Researcher: The target is acyl carrier protein from Thermodesulfobacteriota: MGTLQNIFNNSLDEWVIMENKIKALFADVLQISSDQINDRSTPYTIEAWDSLNHLNLIASFEEEFSIDIDPEEIPLMMVSYLQFKTYILNKLG

The starting binder is a nanobody, numbered sequentially along its chain: QVQLQESGGGLEQAGDSLRLSCAASGLIEGFLGMGWFRQAPGKEREFVAYISLFGGRTYYTNSVKGRFTISRDNAKNTVYLQMNSLKPEDTAVYYCARFEIRDDEDEIEPELYWGQGTQVTVSS

Folding the sequences together gives this model.
């Protein structure tokens, strides 16, 4: 049975493509290399990730992906790149 | 910790319709999509339908194509299985499943999380 394997491969491909788009935009807004970003990155490990740039990130992602980010979630998205990415991925889904 | 809660099972007559629901709760890292499997008495659990997170691609086992429809409500993080033209052969416990990736070092594998199941019985 190849059906489940095809489902997994296609779903993984879609997820990886979207994850790469998120990282690229994140890096572009902060004007840093994508290589500086991983799931453990935080405002303490990325100097450019401050309160002002976080609001720039929010605005850029809302515009690029045509989404409305819940105001209550905005502070939580600054906890780590993993938290930021996870919220965006779940919002786009 | 992710929990899946199925609902909507019951006793139906052949030709009737039924809609199953599956609600997921919890934070989802590596979430790929959700689907349905079923297990008839004395048989192995088999794939029924799946919907991917991105793109909304749907997949069906051949025996349900044209009769069953899987859909998703993004706002409620809920997946539905609309079951039309039910047959006695559809009798089974239906399990909601969520597909996730597990990134264990150099290996990316699918991981399935199952609900408790809901009984669907179709009499002729």
């Amino acid at each position: 049975m190849g059906t489940l394997q095809n489902i997994f491969n296609n779903s993984l491909d879609e997820w990886v493509i979207m994850e790469n788009k998120i990282k690229a935009l994140f890096a572009d807004v902060l004007q840093i290399s994508s290589d500086q970003i991983n799931d453990r990155s935080t405002p303490y490990t990325i100097e450019a990730w401050d309160s002002l740039n976080h609001l720039n990130l929010i605005a850029s992602f809302e515009e690029e992906f045509s989404i409305d980010i819940d105001p209550e979630e905005i502070p939580l998205m600054m906890v780590s790149y993993l938290q930021f990415k996870t919220y965006i991925l779940n919002k786009l889904g | 910790q992710v929990q899946l809660q199925e609902s909507g099972g019951g006793l139906e007559q052949a030709g009737d319709s039924l809609r199953l629901s599956c609600a997921a709760s919890g934070l989802i890292e590596g979430f790929l999509g959700m689907g349905w499997f079923r297990q008839a008495p004395g048989k192995e659990r088999e794939f029924v339908a799946y919907i991917s997170l991105f793109g909304g691609r749907t997949y069906y086992t051949n025996s349900v194509k044209g009769r069953f429809t899987i859909s998703r409500d993004n706002a409620k993080n809920t997946v539905y299985l609309q079951m039309n033209s039910l047959k006695p052969e559809d009798t089974a416990v239906y399990y909601c499943a969520r597909f996730e990736i597990r990134d264990d070092e150099d290996e990316i594998e699918p991981e399935l999380y199952w609900g408790q199941g809901t009984q669907v019985t179709v009499s002729s």

Modeller: All structures and binding effects here are computational predictions, with no experimental measurements behind them.

Researcher: What happens with Tyr50Arg, in the binder's CDR2?

Modeller: Computed binding goes down sharply. Tyr50 rests against target Ile7 and hydrogen-bonds to target Ser11, while the arginine variant has no reliably placed complex. A flexible, charged side chain is probably a poor substitute for a ring that covers a nonpolar surface and presents a hydroxyl. The starting design remains the current lead.

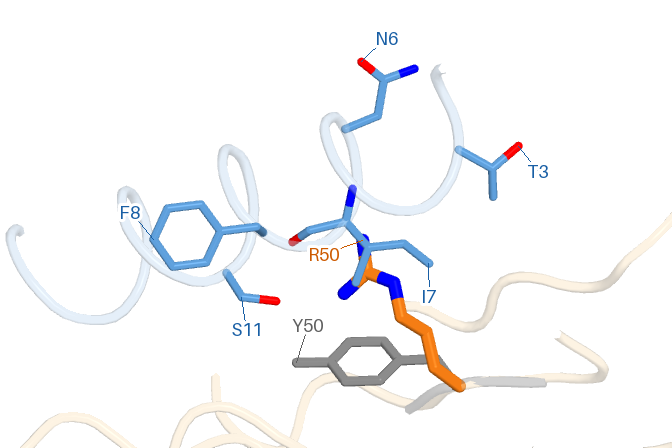
Tyr50Arg is overlaid on the earlier design's pose near target Ile7, Phe8 and Ser11, with the old side chain gray, the new one orange and target residues blue. Throughout, dashed lines are the polar contacts of just the one model drawn; only those that persist from model to model count as bonds in the text.

Researcher: And Ile101Phe, in CDR3?

Modeller: It ranks far better and becomes the current lead. Isoleucine touches target Leu12 and Trp15; phenylalanine keeps both and also reaches target Phe8, as binder Ile108 now does too. The larger, flat ring seems to fill this hydrophobic stretch of helix more completely, with aromatic neighbours to lean against.

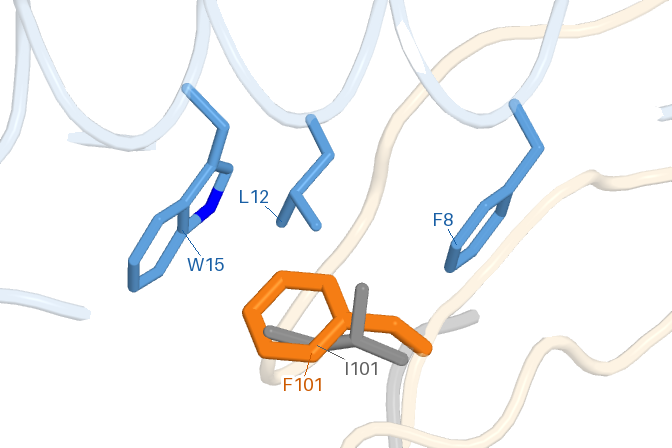
Ile101Phe is shown with target Phe8, Leu12 and Trp15.

Researcher: How does Glu29Val fare in CDR1?

Modeller: Predicted binding is essentially unchanged, so the swap is not kept. Glutamate lies against target Leu82, whereas valine only grazes target Trp15 and Thr86, and binder Ile108 loses touch with target Phe8. The charge appears dispensable, but a small nonpolar replacement brings no net gain.

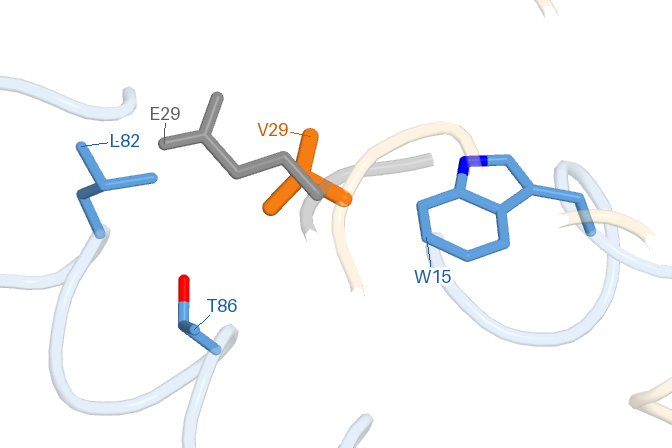
Glu29Val is shown with target Trp15, Leu82 and Thr86.

Researcher: What about Phe31Val in CDR1 together with Gly55His in CDR2?

Modeller: The modelled interface deteriorates, and neither swap is carried forward. Phe31 brushes target Trp15 and Asn90, and valine brushes only Trp15. Histidine turns glycine's faint contact with target Glu14 into packing and a backbone hydrogen bond. However, binder Phe54 loses its packing against that glutamate, and hydrogen bonds disappear between binder Ile28 and target Asn90, and between binder Arg72 and target Gly93. Those losses may outweigh the gain, though this round cannot separate the swaps.

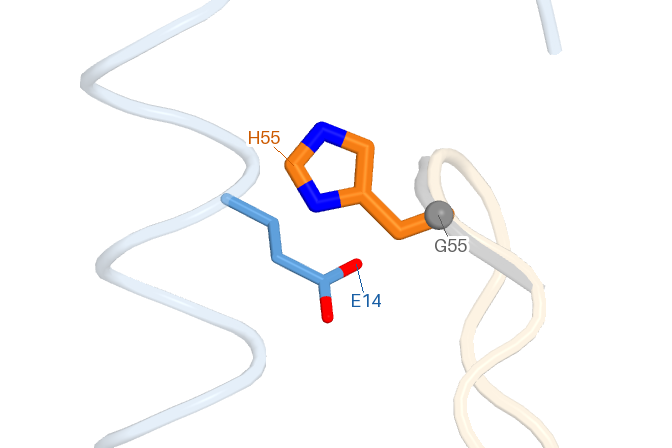
Gly55His is shown beside target Glu14.

Researcher: Suppose CDR1 takes Ile28Thr and Glu29Pro.

Modeller: That pair is predicted to bind more tightly, and both swaps enter the current lead. Threonine preserves the backbone hydrogen bond from position 28 to target Asn90. Proline keeps glutamate's contact with target Leu82, adds target Thr86 and makes a backbone hydrogen bond to target Trp15, although binder Ile108 leaves target Phe8. Proline's ring may hold the loop in a suitable shape, but the credit belongs to the pair.

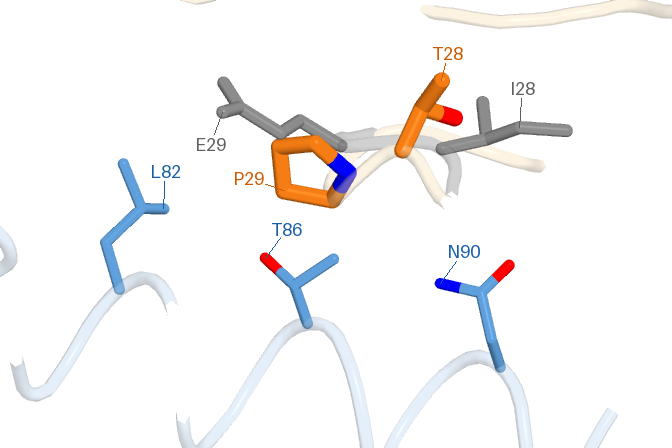
Ile28Thr and Glu29Pro are shown with target Leu82, Thr86 and Asn90.

Researcher: What does Phe31Leu do on its own?

Modeller: It ranks about level with the current lead, which stays in place. Phenylalanine skims target Trp15 and Asn90, and leucine skims just Trp15. With so little contact to start from, this CDR1 position seems not to need an aromatic ring.

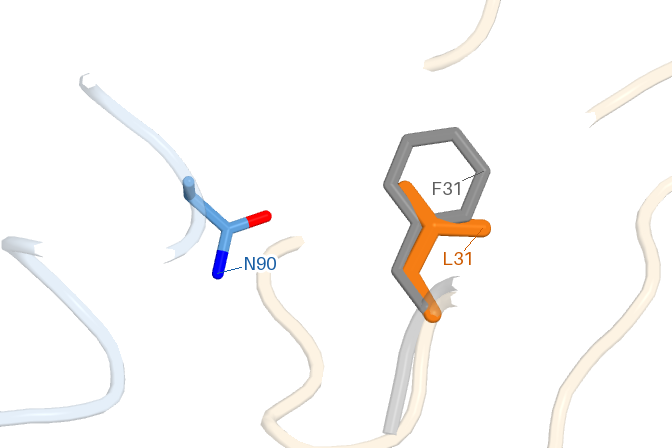
Phe31Leu is shown near target Asn90.

Researcher: And Pro110Lys, in CDR3?

Modeller: Computed binding holds steady, and proline stays. Both residues lie against target Phe8. Lysine has a run of nonpolar carbons before its charged tip, which could supply much the same contact as the proline ring.

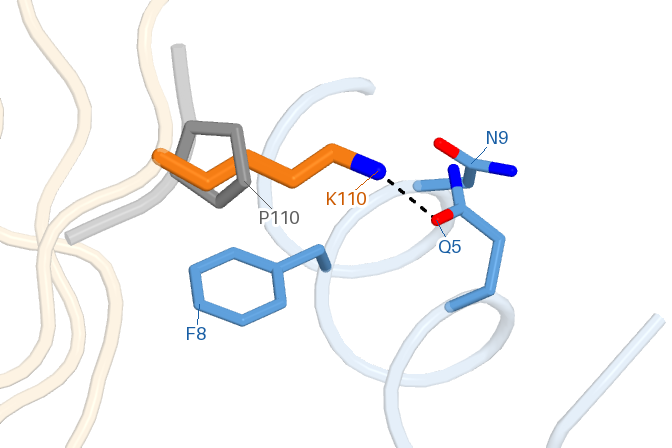
Pro110Lys is shown with target Gln5, Phe8 and Asn9.

Researcher: How about Ser52Pro, in CDR2?

Modeller: The ranking hardly moves, so serine is retained. Its hydrogen bond to target Glu14 goes, leaving proline only a glancing contact with target Ser11, and binder Arg57 loses its salt bridge to Glu14. Meanwhile, binder framework residue Asn74 gains packing and a hydrogen bond at target Gly93. The changes may offset each other, and those polar links to Glu14 do not look indispensable.

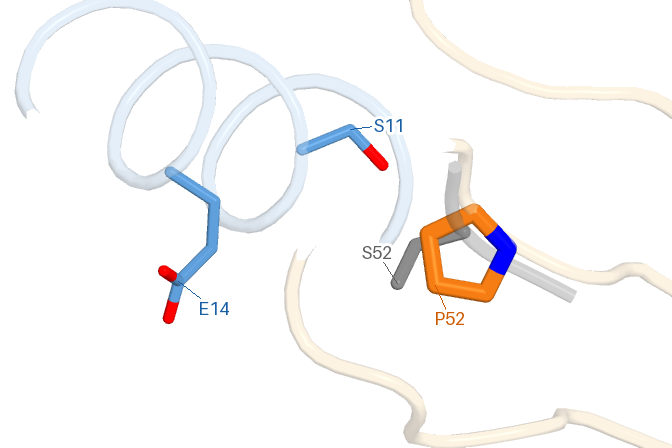
Ser52Pro is shown with target Ser11 and Glu14.

Researcher: What comes of Gly26Glu, in CDR1?

Modeller: Predicted binding is reduced, and the swap is dropped. Glycine has a marginal contact with target Asn90, and glutamate has no consistent contact at all. That small difference hardly explains the result. Glycine allows backbone angles that other residues resist, so the cost may lie in the loop's shape.

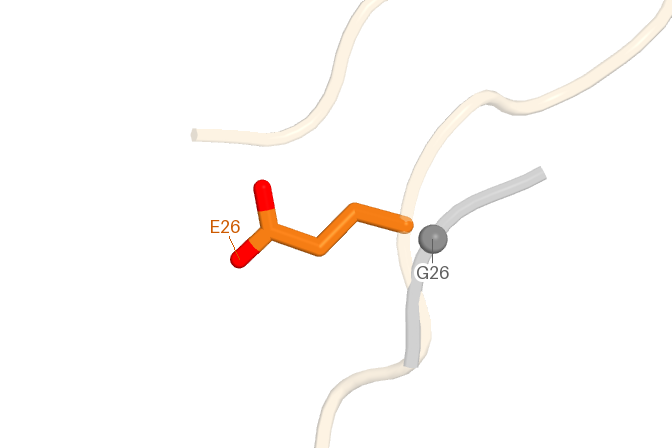
Gly26Glu is shown with no target residue close enough to be drawn.

Researcher: And Glu100Pro, in CDR3?

Modeller: It ranks far worse and is discarded. Glutamate only brushes target Phe8, yet with proline there is no dependable binding arrangement. Losing so light a contact is unlikely to be the cause. Proline restricts the backbone and removes its amide hydrogen, which could distort the loop immediately before binder Phe101.

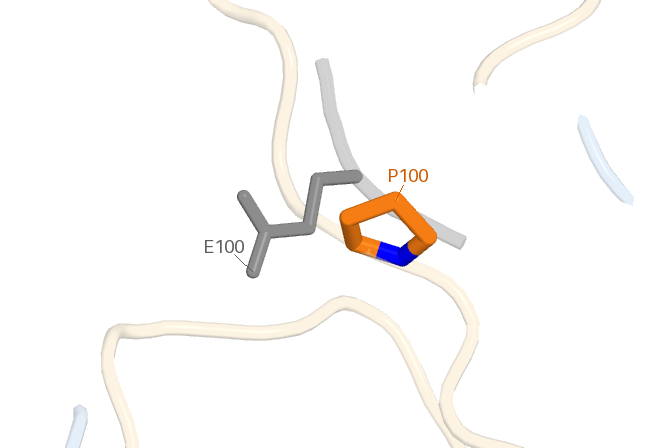
Glu100Pro is shown without any target residue in drawing range.

Researcher: What if Leu53Ile in CDR2 comes with Phe101Tyr in CDR3?

Modeller: Computed binding goes down steeply, so both are left behind. In the current lead, Leu53 meets target Gly93, and Phe101 sits among target Phe8, Leu12 and Trp15. The variant's placement is too uncertain to assign new contacts. Isoleucine branches closer to the backbone and tyrosine adds a polar hydroxyl; from this round alone, either could be responsible.

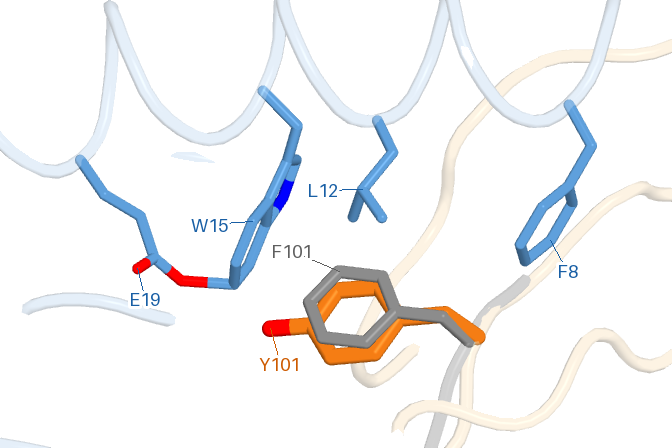
Phe101Tyr is shown with target Phe8, Leu12, Trp15 and Glu19.

Researcher: What happens on reverting with Phe101Ile?

Modeller: The design is predicted to bind more weakly, so phenylalanine stays. Isoleucine holds on to target Leu12 and Trp15 but misses target Phe8, which binder Leu32 also loses. Binder Phe99 and Leu112 pick up contact with Phe8, apparently without making up the difference. The preference for the ring therefore persists with the altered CDR1.

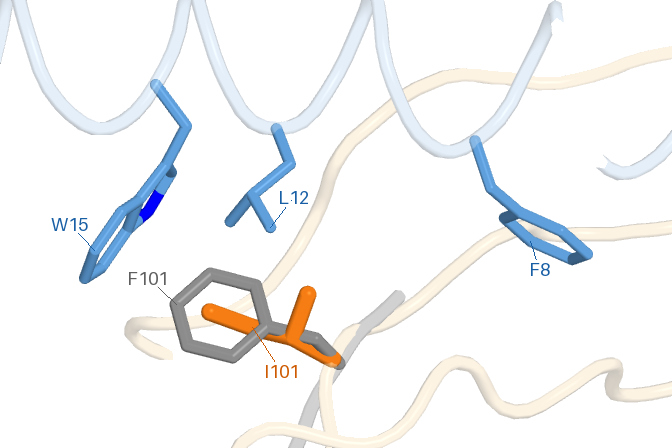
Phe101Ile is shown with target Phe8, Leu12 and Trp15.

Researcher: How do Phe54Trp and Gly55Thr do together in CDR2?

Modeller: They rank worse and are not adopted. Phe54 nestles among target Glu14, Trp15, Met18, Leu89, Leu92 and Gly93; tryptophan keeps all but Met18. Gly55 has a backbone hydrogen bond to target Glu14 in the current lead, and threonine both hydrogen-bonds to that residue and presses against it. Binder Lys76 gains contacts with target Lys91 and Gly93, but binder Thr28 loses its bond to target Asn90. The bulkier ring may shift the fit, although neither swap is isolated.

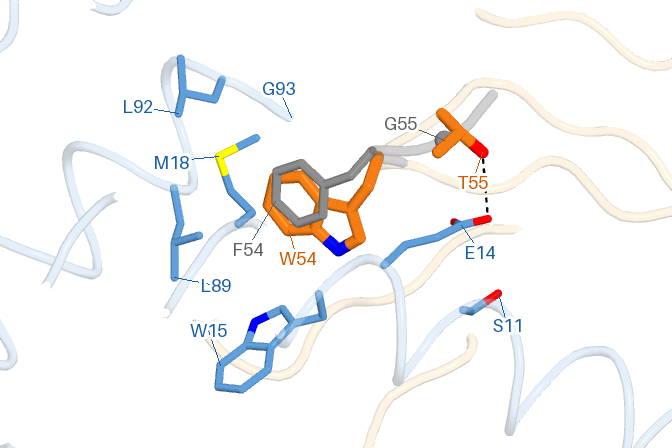
Phe54Trp and Gly55Thr are shown with target residues including Glu14, Trp15, Met18 and Leu89.

Researcher: And Pro29Phe, in CDR1?

Modeller: The modelled interface deteriorates, and proline keeps its place. Phenylalanine touches target Trp15 and Leu82, but gives up proline's backbone hydrogen bond to Trp15 and its contact with target Thr86. Taken with the neutral valine result, this suggests that loop geometry matters more here than hydrophobic bulk.

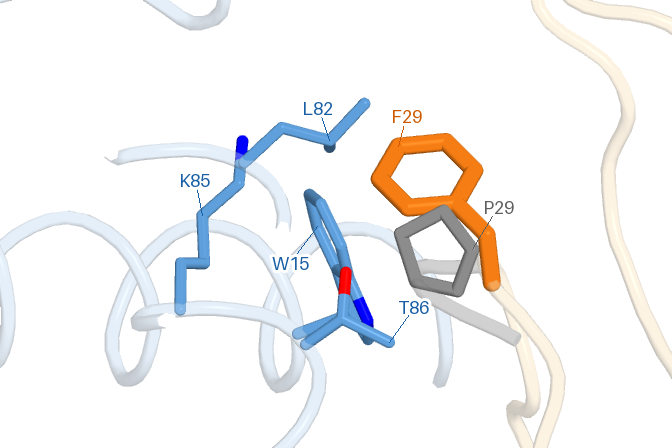
Pro29Phe is shown with target Trp15, Leu82, Lys85 and Thr86.

Researcher: What about Phe101Tyr by itself?

Modeller: Predicted binding is greatly reduced, and the current lead stands. Phenylalanine's fit against target Phe8, Leu12 and Trp15 gives way to a complex that cannot be placed with confidence. The only addition is a hydroxyl, which may be crowded or lack a hydrogen-bond partner in this nonpolar patch. This swap is enough to account for the earlier drop alongside Leu53Ile, whose own effect remains unknown.

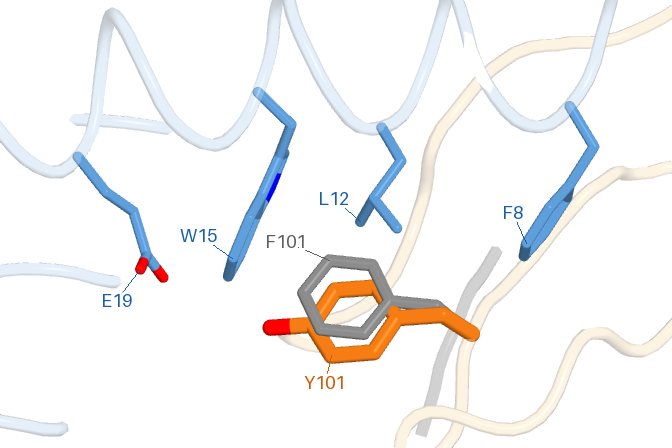
Phe101Tyr is shown on its own near target Phe8, Leu12, Trp15 and Glu19.

Researcher: How does Arg57Tyr fare in CDR2?

Modeller: It ranks about the same, so arginine remains. The salt bridge to target Glu14 is exchanged for packing against target Asn10 and Glu14. Binder Phe54 and Gly56 gain backbone hydrogen bonds to Glu14, and binder Tyr59 reaches target Asn6. In return, binder Phe54 loses target Trp15 and binder Arg72 loses its bond to target Gly93. Once again, the salt bridge seems replaceable when other contacts compensate.

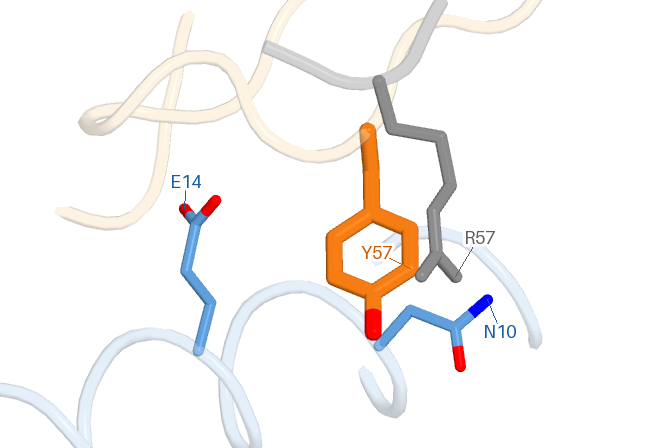
Arg57Tyr is shown with target Asn10 and Glu14.

Researcher: And Gly55Phe, in the same loop?

Modeller: Computed binding goes up, making this the current lead. Phenylalanine preserves glycine's backbone hydrogen bond to target Glu14 and adds packing against Glu14 and target Ile17, while binder Arg72 loses its bond to target Gly93. Reaching nonpolar Ile17 plausibly supplies the gain. Histidine and threonine do not make that contact, though each comes with another swap, which blurs the comparison.

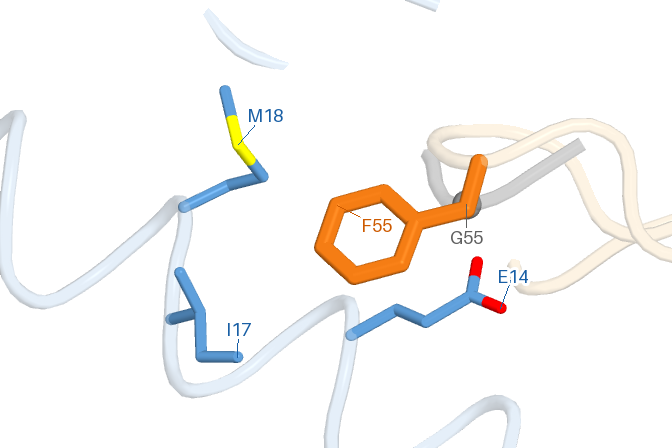
Gly55Phe is shown with target Glu14, Ile17 and Met18.

Researcher: What does Pro110Leu do in CDR3?

Modeller: Predicted binding is practically unchanged, and the swap is not taken up. Leucine rests against target Phe8 just as proline does. Since lysine is also tolerated, this position seems to accept quite different side chains that offer some nonpolar surface.

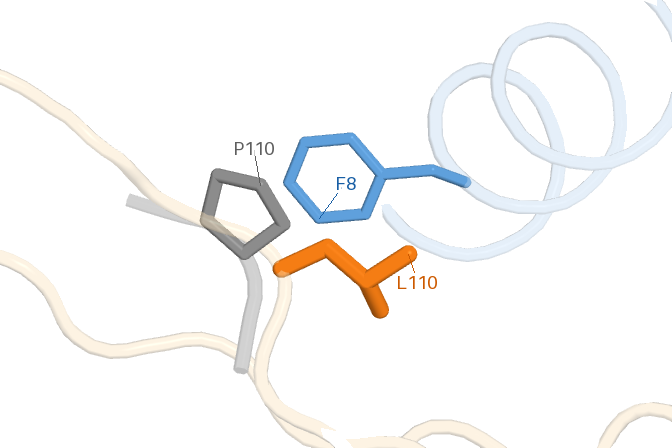
Pro110Leu is shown beside target Phe8.

Researcher: What about Leu53Tyr in CDR2 with Asp103Pro in CDR3?

Modeller: The pair ranks worse, and neither is kept. Tyrosine retains leucine's contact with target Gly93 and adds hydrogen bonds to the backbone of target Asn90 and Gly93. Proline touches target Trp15, where aspartate has no lasting contact. Binder Asn74 gains target Gly93, and binder Phe99 trades target Leu4 for Phe8. However, binder Thr28 loses its bond to target Asn90, and binder Phe54 loses target Gly93. The new contacts may come at the expense of established ones, but neither swap can be singled out.

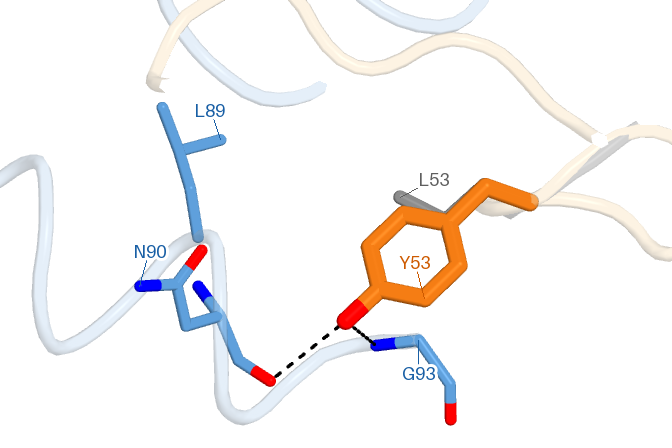
Leu53Tyr is shown with target Leu89, Asn90 and Gly93.

Researcher: Which design comes out best overall?

Modeller: The one carrying Ile28Thr, Glu29Pro, Gly55Phe and Ile101Phe. It ranks far better than the start, and its interface is predicted with confidence: QVQLQESGGGLEQAGDSLRLSCAASGLTPGFLGMGWFRQAPGKEREFVAYISLFFGRTYYTNSVKGRFTISRDNAKNTVYLQMNSLKPEDTAVYYCARFEFRDDEDEIEPELYWGQGTQVTVSS

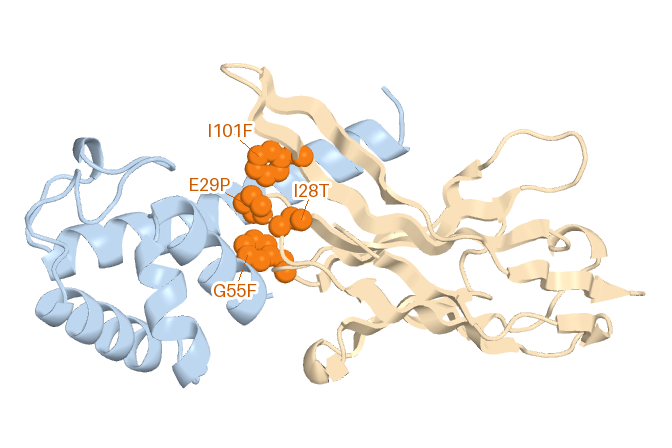
The whole final complex is shown with the target pale blue, the binder pale orange and the side chains that differ from the start as orange spheres.

Researcher: So what does this target want from a binder?

Modeller: The predictions favor close hydrophobic cover of its helical face. Target Phe8, Leu12 and Trp15 prefer phenylalanine at binder position 101, supported by binder Leu32, Ile108 and a tolerant position 110. Binder Phe37, Phe47 and Phe99 cover the area around target Leu4 and Ile7, though these positions are never varied. Binder Tyr50 and Tyr59 combine rings against target Ile7 with hydrogen bonds to target Ser11 and Asn10, respectively.

In CDR2, the models favor keeping Phe54 against target Trp15, Met18 and Leu89, with Phe55 extending to target Ile17. Target Glu14 accepts several arrangements of contacts. In CDR1, they favor compact Pro29 against target Leu82 and Thr86, paired with Thr28. The backbone bond from binder position 28 to target Asn90 looks worth preserving, since it disappears in several variants that rank worse, all involving paired swaps.

The predictions argue most strongly against arginine at binder position 50, proline at 100 and tyrosine at 101, and also against glutamate at 26 and phenylalanine at 29. They favor added nonpolar contact that leaves the loops' existing fit intact.